# Designing a minibinder for tRNA-specific adenosine deaminase

The target is tRNA-specific adenosine deaminase from Bacillota.

Target sequence: MHFSDEQNENFMQMALDQAKIAQSYGEVPIGCTIIDNRTSEIISVGYNEREETQNAIKHAEIIAIENACAKIGSWRLEHMSLYVTLEPCPMCAGAIINSRVEEVIFGAYDPKAGSVGSINNLFEETKYNHQPDFVGGILADDSASLLQNFFREIRRKK

Starting binder: QNEYARRFNKLSPKDQKKYGREYRILRDFLRWARRKLARGGKLSKERKRFYEERKREFEEALAPVQ

Structure prediction before any mutation:
Amino acid sequence: MHFSDEQNENFMQMALDQAKIAQSYGEVPIGCTIIDNRTSEIISVGYNEREETQNAIKHAEIIAIENACAKIGSWRLEHMSLYVTLEPCPMCAGAIINSRVEEVIFGAYDPKAGSVGSINNLFEETKYNHQPDFVGGILADDSASLLQNFFREIRRKK
Amino acid sequence: QNEYARRFNKLSPKDQKKYGREYRILRDFLRWARRKLARGGKLSKERKRFYEERKREFEEALAPVQ
């Protein structure tokens, strides 16, 4: 836990802004931002791009991790905090572990695919080489509302 | 903290599977909060509300039938 509750909410709002960009492109509205813990600098952002790219792994977290690594020229995202509007799925939790992200802050919990509390918690597995710190439920109502509105809208067009 | 683990562990295997998510979320929050308080931090009103809601959801799973 590197940032205050107020800072966590501010950075989560930046991730929500990314989620709204995804929504504007017809994507599931999930957004992510990565912050340097030492400088409070925004290193990267990402939003869900599965439909645009027709690529199942192009989740907000994967995009943000790729962009962060490219920006700093390293696969190691040590001393970084990752903010994502929805609880990471197994794939993204694995990517977060592999990139050595120090802390994960997430919004809404995901009962269907969440691997940081809902189905299981991959960050608590001590046999992995890295265990990120984490906190969930930050601006969760805002994140949940975006998702609910999105799925309501696609049902209406059905 | 340890109290919620003891109460969860007393549940039947079926109830543990059914309410495992509520327990994990509450356990994880308490672990996070304990570390924050140990560092001299303070819980915001929003974090306290989150706790009370997660606690209520867990307690409803454990409530005796009246």

Every structure and outcome here comes from a predictive model, and no binding was measured.

## Around the target's N-terminus

In the binder, R35 (helix 2) rests against target M1 and forms a salt bridge with D133, while loop residue S44 hydrogen-bonds to target D5. Does R35->M + S44->R compromise recognition of the target? Yes, predicted recognition is badly compromised, and the model cannot place the mutant reliably. Losing either a charge pair or a compact loop contact could be responsible.

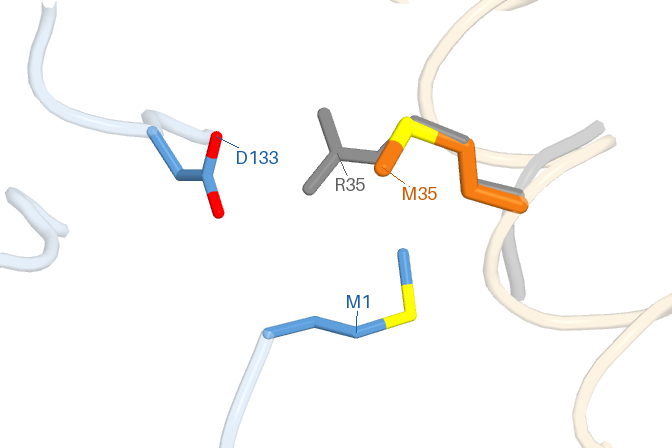
R35->M overlaid on the parent's pose near target M1 and D133, with the old side chain gray, the new one orange and target residues blue. Only one of the repeated predictions is pictured each time, with dashes for its possible hydrogen bonds; only those that persist from model to model count as bonds in the text.

Binder S44 holds target D5 through both its backbone and its hydroxyl. How would you characterise the impact of S44->N alone on the bound state? The modelled complex is greatly destabilised and has no dependable arrangement. Asparagine is also polar, so serine's small size and hydrogen-bond geometry probably matter.

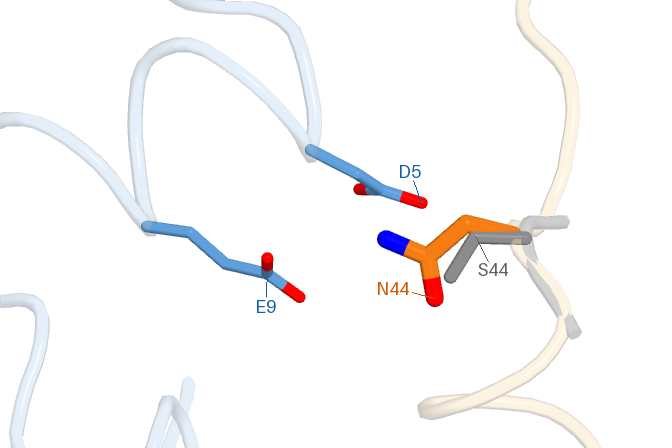
S44->N overlaid on the parent's pose, with target D5 and E9.

Binder W32, in helix 2, lies against target M1 and V135. Does W32->Y raise binding? It doesn't; predicted binding is about flat. Tyrosine keeps both contacts and adds a hydrogen bond to target D5, which may just offset its smaller ring. The parent sequence keeps W32.

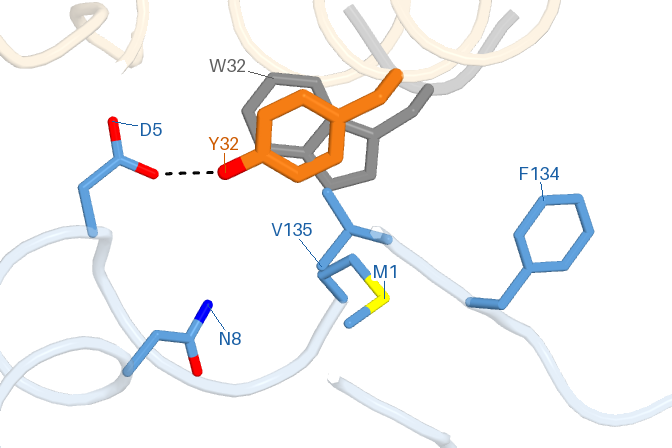
W32->Y beside target M1, D5, N8, F134 and V135.

## Helix 3 and the middle of helix 2

Binder E57 and P64, both in helix 3, make no lasting contact with the target. How does E57->D + P64->A alter the interaction? The predicted interaction is enhanced, and both swaps enter the parent sequence. Neither new residue engages the target, so contacts do not explain the gain. Removing a proline may steady the helix, but neither swap is tested alone.

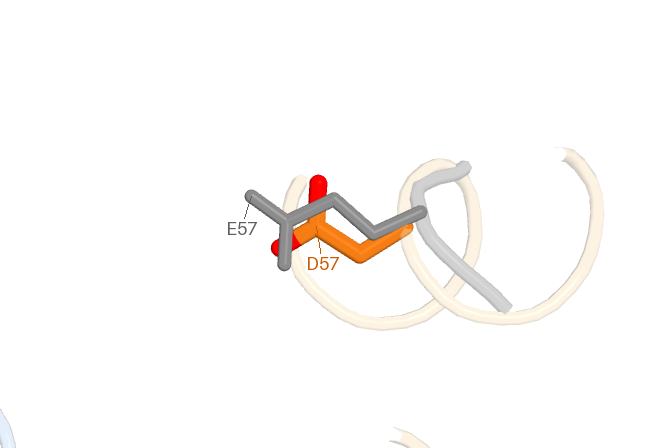
E57->D, with no target residue near enough to draw.

On binder helix 2, R24 hydrogen-bonds to the backbone of target G117, S118 and I119, while K36 touches target M1 and pairs with D5. Does R24->M + K36->F compromise recognition? Yes, severely in the prediction, which finds no trustworthy placement. Neither hydrophobic replacement can donate side-chain hydrogen bonds, so either might be the cause.

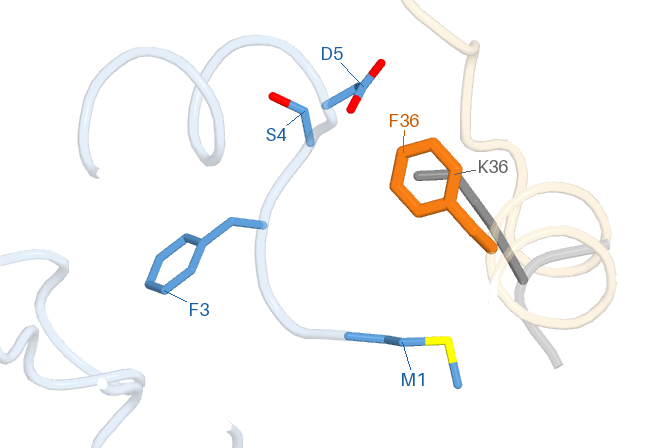
K36->F near target M1, F3, S4 and D5.

Binder D28, midway along helix 2, hydrogen-bonds to target N121 and leans on F134, close to the like charge of E124. What does D28->N do to the bound state? The computed complex is stabilised, and N28 is carried forward. It still meets target F134 and now hydrogen-bonds to Y109 and the V116 backbone. Binder R31 shifts from target E124 to D133 and F134, while binder S44 loses its hydrogen bonds to D5. The neutral amide probably helps by removing repulsion and supplying a donor.

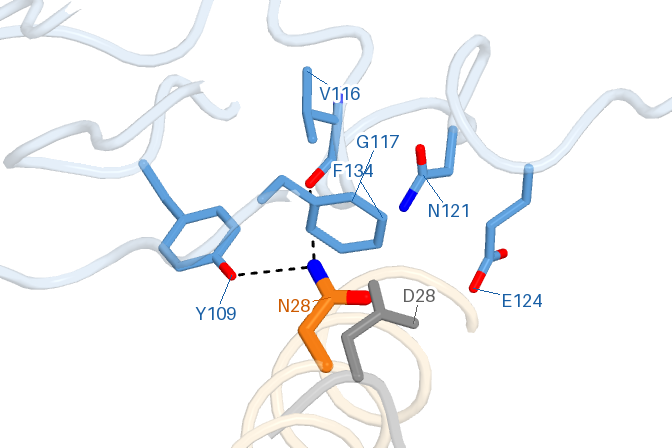
D28->N among target Y109, V116, G117, N121, E124 and F134.

Binder R24 bonds to the target's G117–I119 backbone and lies along G117 and N120; binder F50, in helix 3, covers target G137. Does R24->N + F50->M raise binding? It doesn't; predicted binding falls steeply, with no reliable docking. Asparagine may be too short to reach the loop, and methionine lacks a flat ring to lay over glycine.

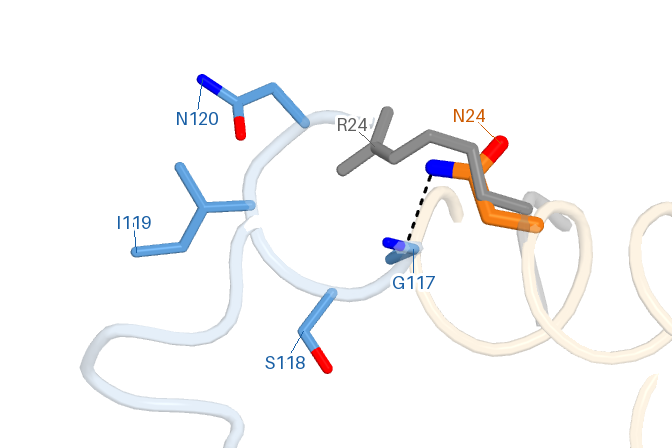
R24->N beside target G117, S118, I119 and N120.

## The acidic patches and their neighbours

Binder K36 contacts target M1 and D5. Binder R47, in helix 3, hydrogen-bonds to the backbone of target G136 and G137 and rests on I138. How does K36->S + R47->M alter the interaction? The modelled interaction is greatly diminished, and the binder's position becomes uncertain. Two long, positive donors disappear together, and either loss could matter.

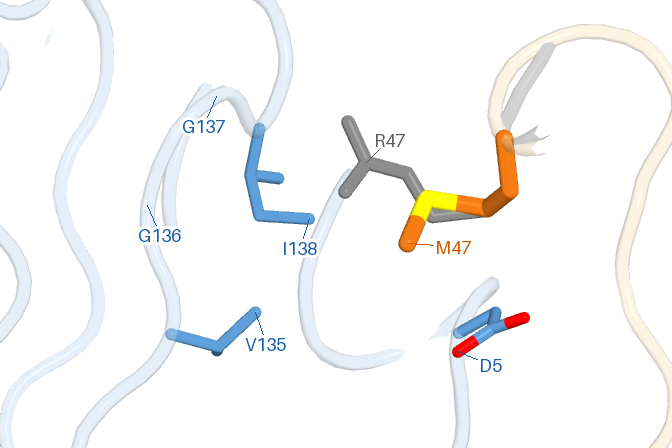
R47->M overlaid on the parent's pose, with target D5 and V135 through I138.

Binder K36 forms a salt bridge with target D5, and binder F50 sits over target G137. Does K36->Q + F50->D compromise recognition? Yes, predicted recognition suffers heavily, and no convincing complex emerges. Glutamine cannot preserve the charge pair, while aspartate puts a charge where a nonpolar ring was; both are plausible costs.

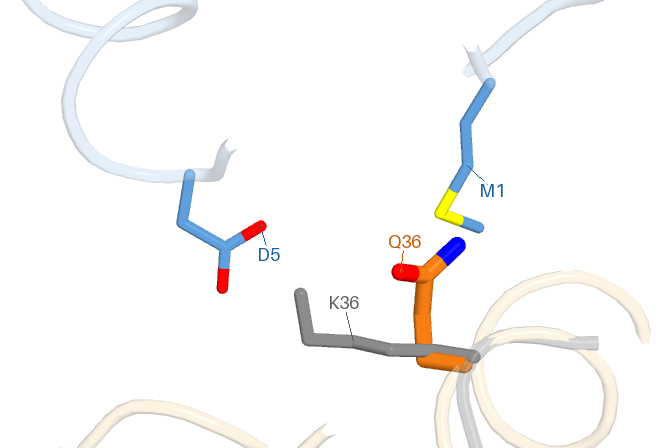
K36->Q overlaid on the parent's pose, with target M1 and D5.

Binder R31 and R35, a helical turn apart, both pair with target D133. R31 also touches target F134 and bonds to its backbone. What is the impact of R31->H + R35->Y on the bound state? It is strongly destabilised in the model, which settles on no clear arrangement. A likely reason is that neither ring offers D133 a dependable positive charge.

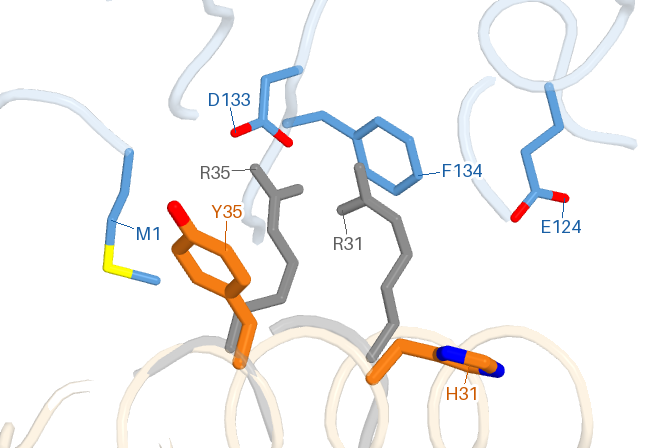
R31->H + R35->Y overlaid on the parent's pose, with target M1, E124, D133 and F134.

Binder R27, in helix 2, pairs with target E124, while binder E46, in helix 3, sits near the like charge of target E9. Does R27->F + E46->F raise binding? It doesn't; expected binding drops sharply and the placement is unreliable. Any relief of repulsion may be outweighed by the lost salt bridge or by bulky rings in polar surroundings.

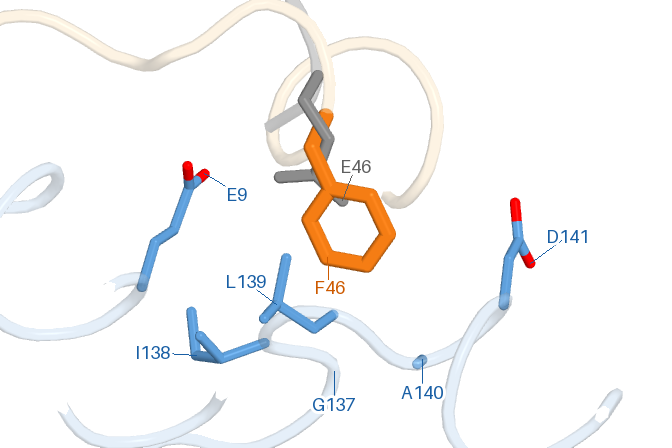
E46->F overlaid on the parent's pose, with target E9 and G137 through D141.

## Along helix 2 and the target's loops

Binder W32 still touches target M1 and V135, whereas binder V65, at the end of helix 3, has no persistent partner. How does W32->Y + V65->A alter the interaction? The computed interaction is enhanced, and the parent sequence takes both swaps. Y32 keeps the old contacts and hydrogen-bonds to target D5, while A65 stays clear. Binder S44 regains its hold on D5, and binder K36 leaves target M1. Since W32->Y alone was neutral earlier, the gain may depend on A65 or on the intervening swaps.

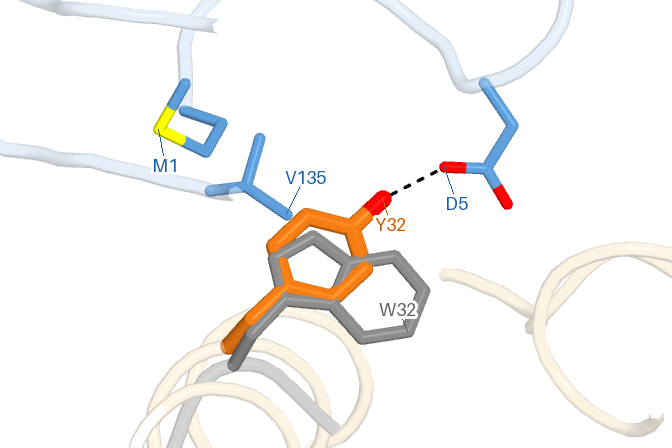
W32->Y with target M1, D5 and V135.

Binder I25, in helix 2, nestles against target Y109, and binder K36 pairs with target D5. Does I25->H + K36->E compromise recognition? Yes, the model predicts a large loss and cannot dock the mutant with confidence. Glutamate probably repels D5, and histidine may suit Y109 less well than a hydrophobic side chain.

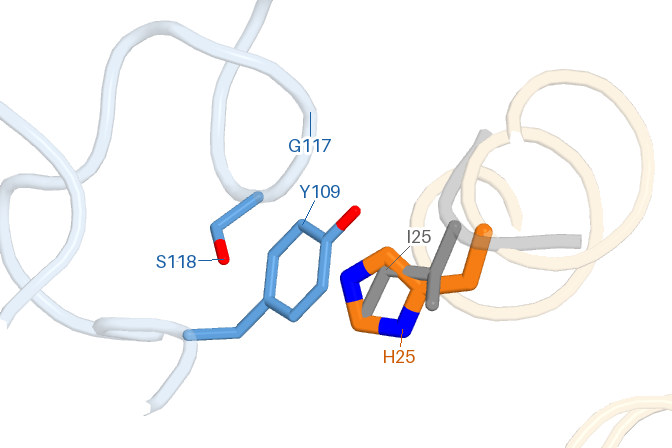
I25->H overlaid on the parent's pose, with target Y109, G117 and S118.

Binder R21, in helix 2, touches target P111 and hydrogen-bonds to S118. Binder R47 bonds to the target's G136–G137 backbone and contacts D5 and I138. How does R21->Y + R47->A affect the bound state? The predicted complex is greatly destabilised. Y21 lies against target Y109, P111 and S118 without the hydrogen bond, and A47 only grazes D5. Binder R24 and N28 also lose bonds to target I119 and N121, respectively. New contacts elsewhere apparently cannot replace this polar anchoring.

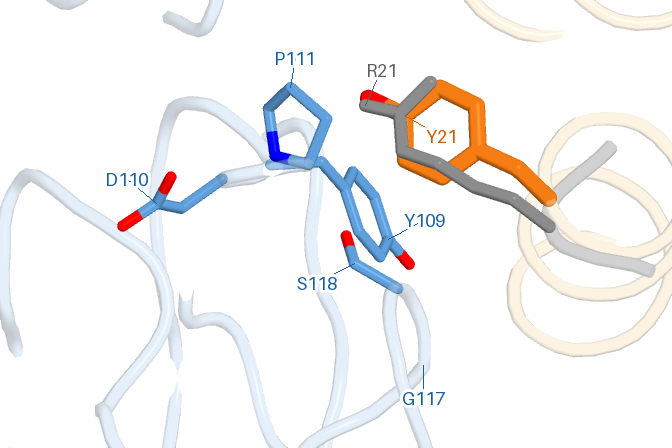
R21->Y beside target Y109, D110, P111, G117 and S118.

Binder N28 now hydrogen-bonds to target Y109, N121 and the V116 backbone, and touches F134. Does the reversal N28->D raise binding? It doesn't; it lowers predicted binding greatly. Aspartate keeps the N121 and F134 contacts but loses Y109 and V116, and again lies near target E124. This single swap supports the inference that the pocket prefers a neutral donor.

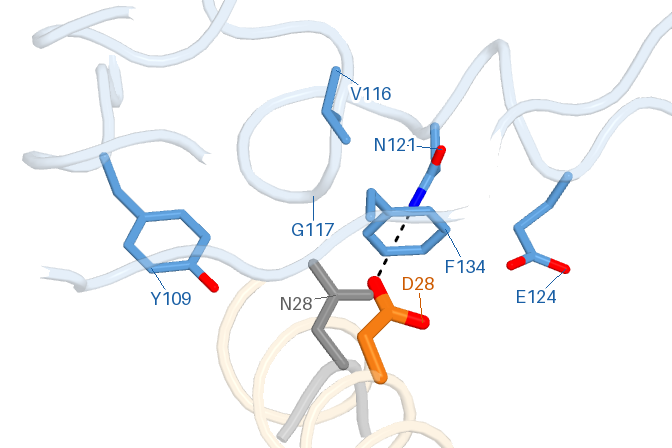
N28->D among target Y109, V116, G117, N121, E124 and F134.

## The connecting loop and its flanking helices

Binder R39, late in helix 2, hydrogen-bonds to the backbone of target M1, as binder R47 does to target G136 and G137. How does R39->N + R47->H alter the interaction? The predicted interaction is much diminished, leaving the binding mode unresolved. Both replacements can hydrogen-bond, but may lack arginine's reach.

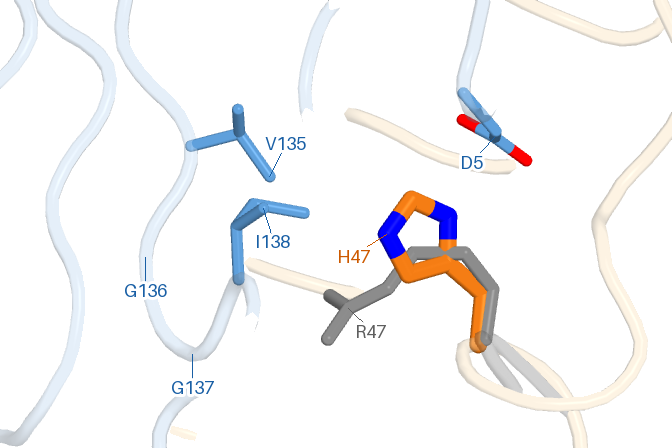
R47->H overlaid on the parent's pose, with target D5 and V135 through I138.

Binder N28 bonds to target Y109, V116 and N121, and binder R39 to target M1. Does N28->D + R39->A compromise recognition? Yes, modelled recognition is far poorer. D28 again gives up Y109 and V116 and sits near E124, A39 loses hold of the target, and binder R31 no longer pairs with target D133. N28->D is very costly alone, so the share due to R39->A is unclear.

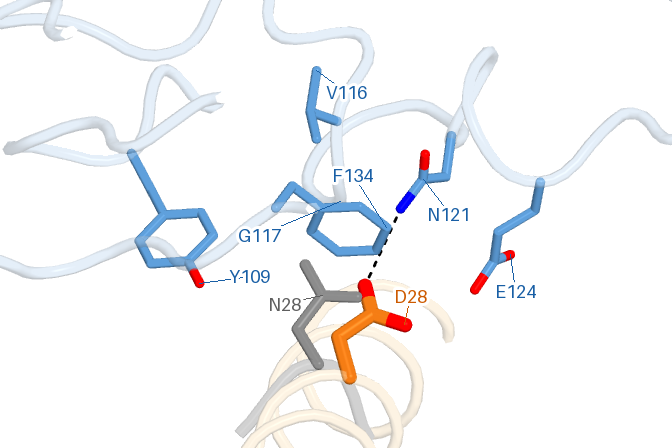
N28->D in this double mutant, with target Y109, V116, G117, N121, E124 and F134.

Binder R31 pairs with target D133 and rests on F134, while binder F50 covers target G137. What does R31->E + F50->H do to the bound state? It is predicted to be severely destabilised, with no credible placement. Glutamate would face the like charge of D133, and the more polar histidine may cover G137 poorly.

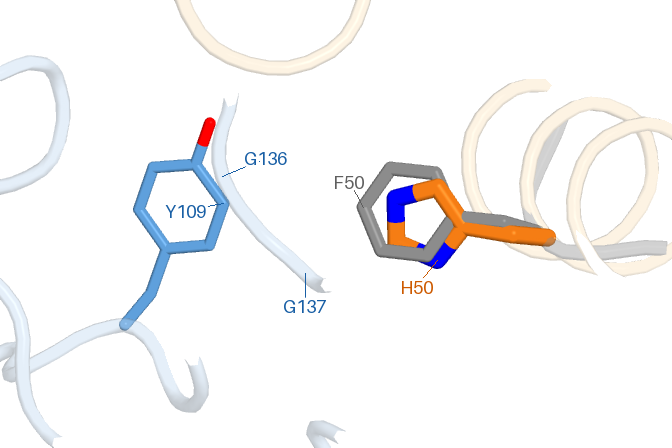
F50->H overlaid on the parent's pose, with target Y109, G136 and G137.

Binder loop residue L43 only brushes target D5, and binder E46 lies near target E9. Does L43->M + E46->G raise binding? It doesn't; predicted binding falls, though less drastically. M43 remains marginal, and G46 has no lasting target contact. Glycine removes the repulsion but may loosen helix 3; the methionine's role is not separated.

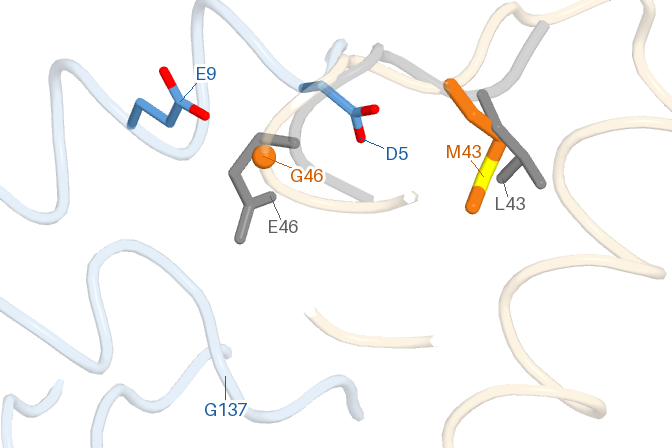
L43->M + E46->G near target D5, E9 and G137.

## What this target wants

The best design carries D28->N + W32->Y + E57->D + P64->A + V65->A. It is predicted to bind far better than the starting binder, through a confidently modelled interface.

Final binder: QNEYARRFNKLSPKDQKKYGREYRILRNFLRYARRKLARGGKLSKERKRFYEERKRDFEEALAAAQ

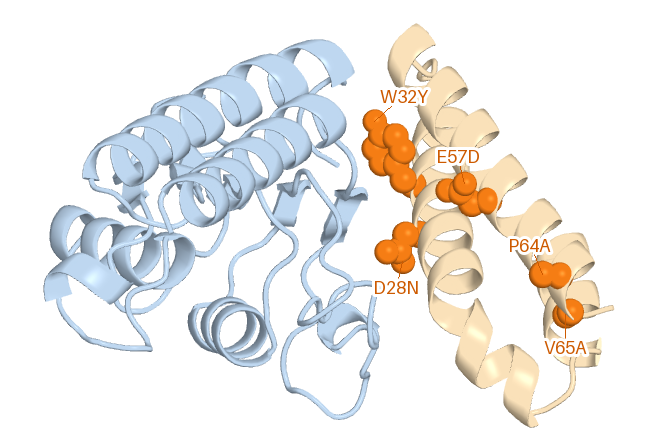
The final complex, with the target pale blue, the binder pale orange and the side chains changed from the start as orange spheres.

The clearest preferences in the predictions come from single swaps. Binder position 28 favors neutral asparagine over aspartate near target E124, and position 44 favors serine over asparagine against target D5. Position 32 accepts either tryptophan or tyrosine over target M1 and V135.

The other preferences rest on paired swaps and are less certain. The predictions favor positive side chains facing the target's acids: binder R27 for E124, R31 and R35 for D133, and K36 for D5. They also favor long arginine donors at binder positions 21, 24, 39 and 47, reaching target S118, the G117–I119 backbone, M1 and G136–G137, respectively. Hydrophobic binder I25 and F50 suit target Y109 and G137.

The modelled results argue against acids at binder positions 28, 31 and 36, against shortening or neutralising the arginines, and probably against glycine in helix 3, even where it removes a repulsion.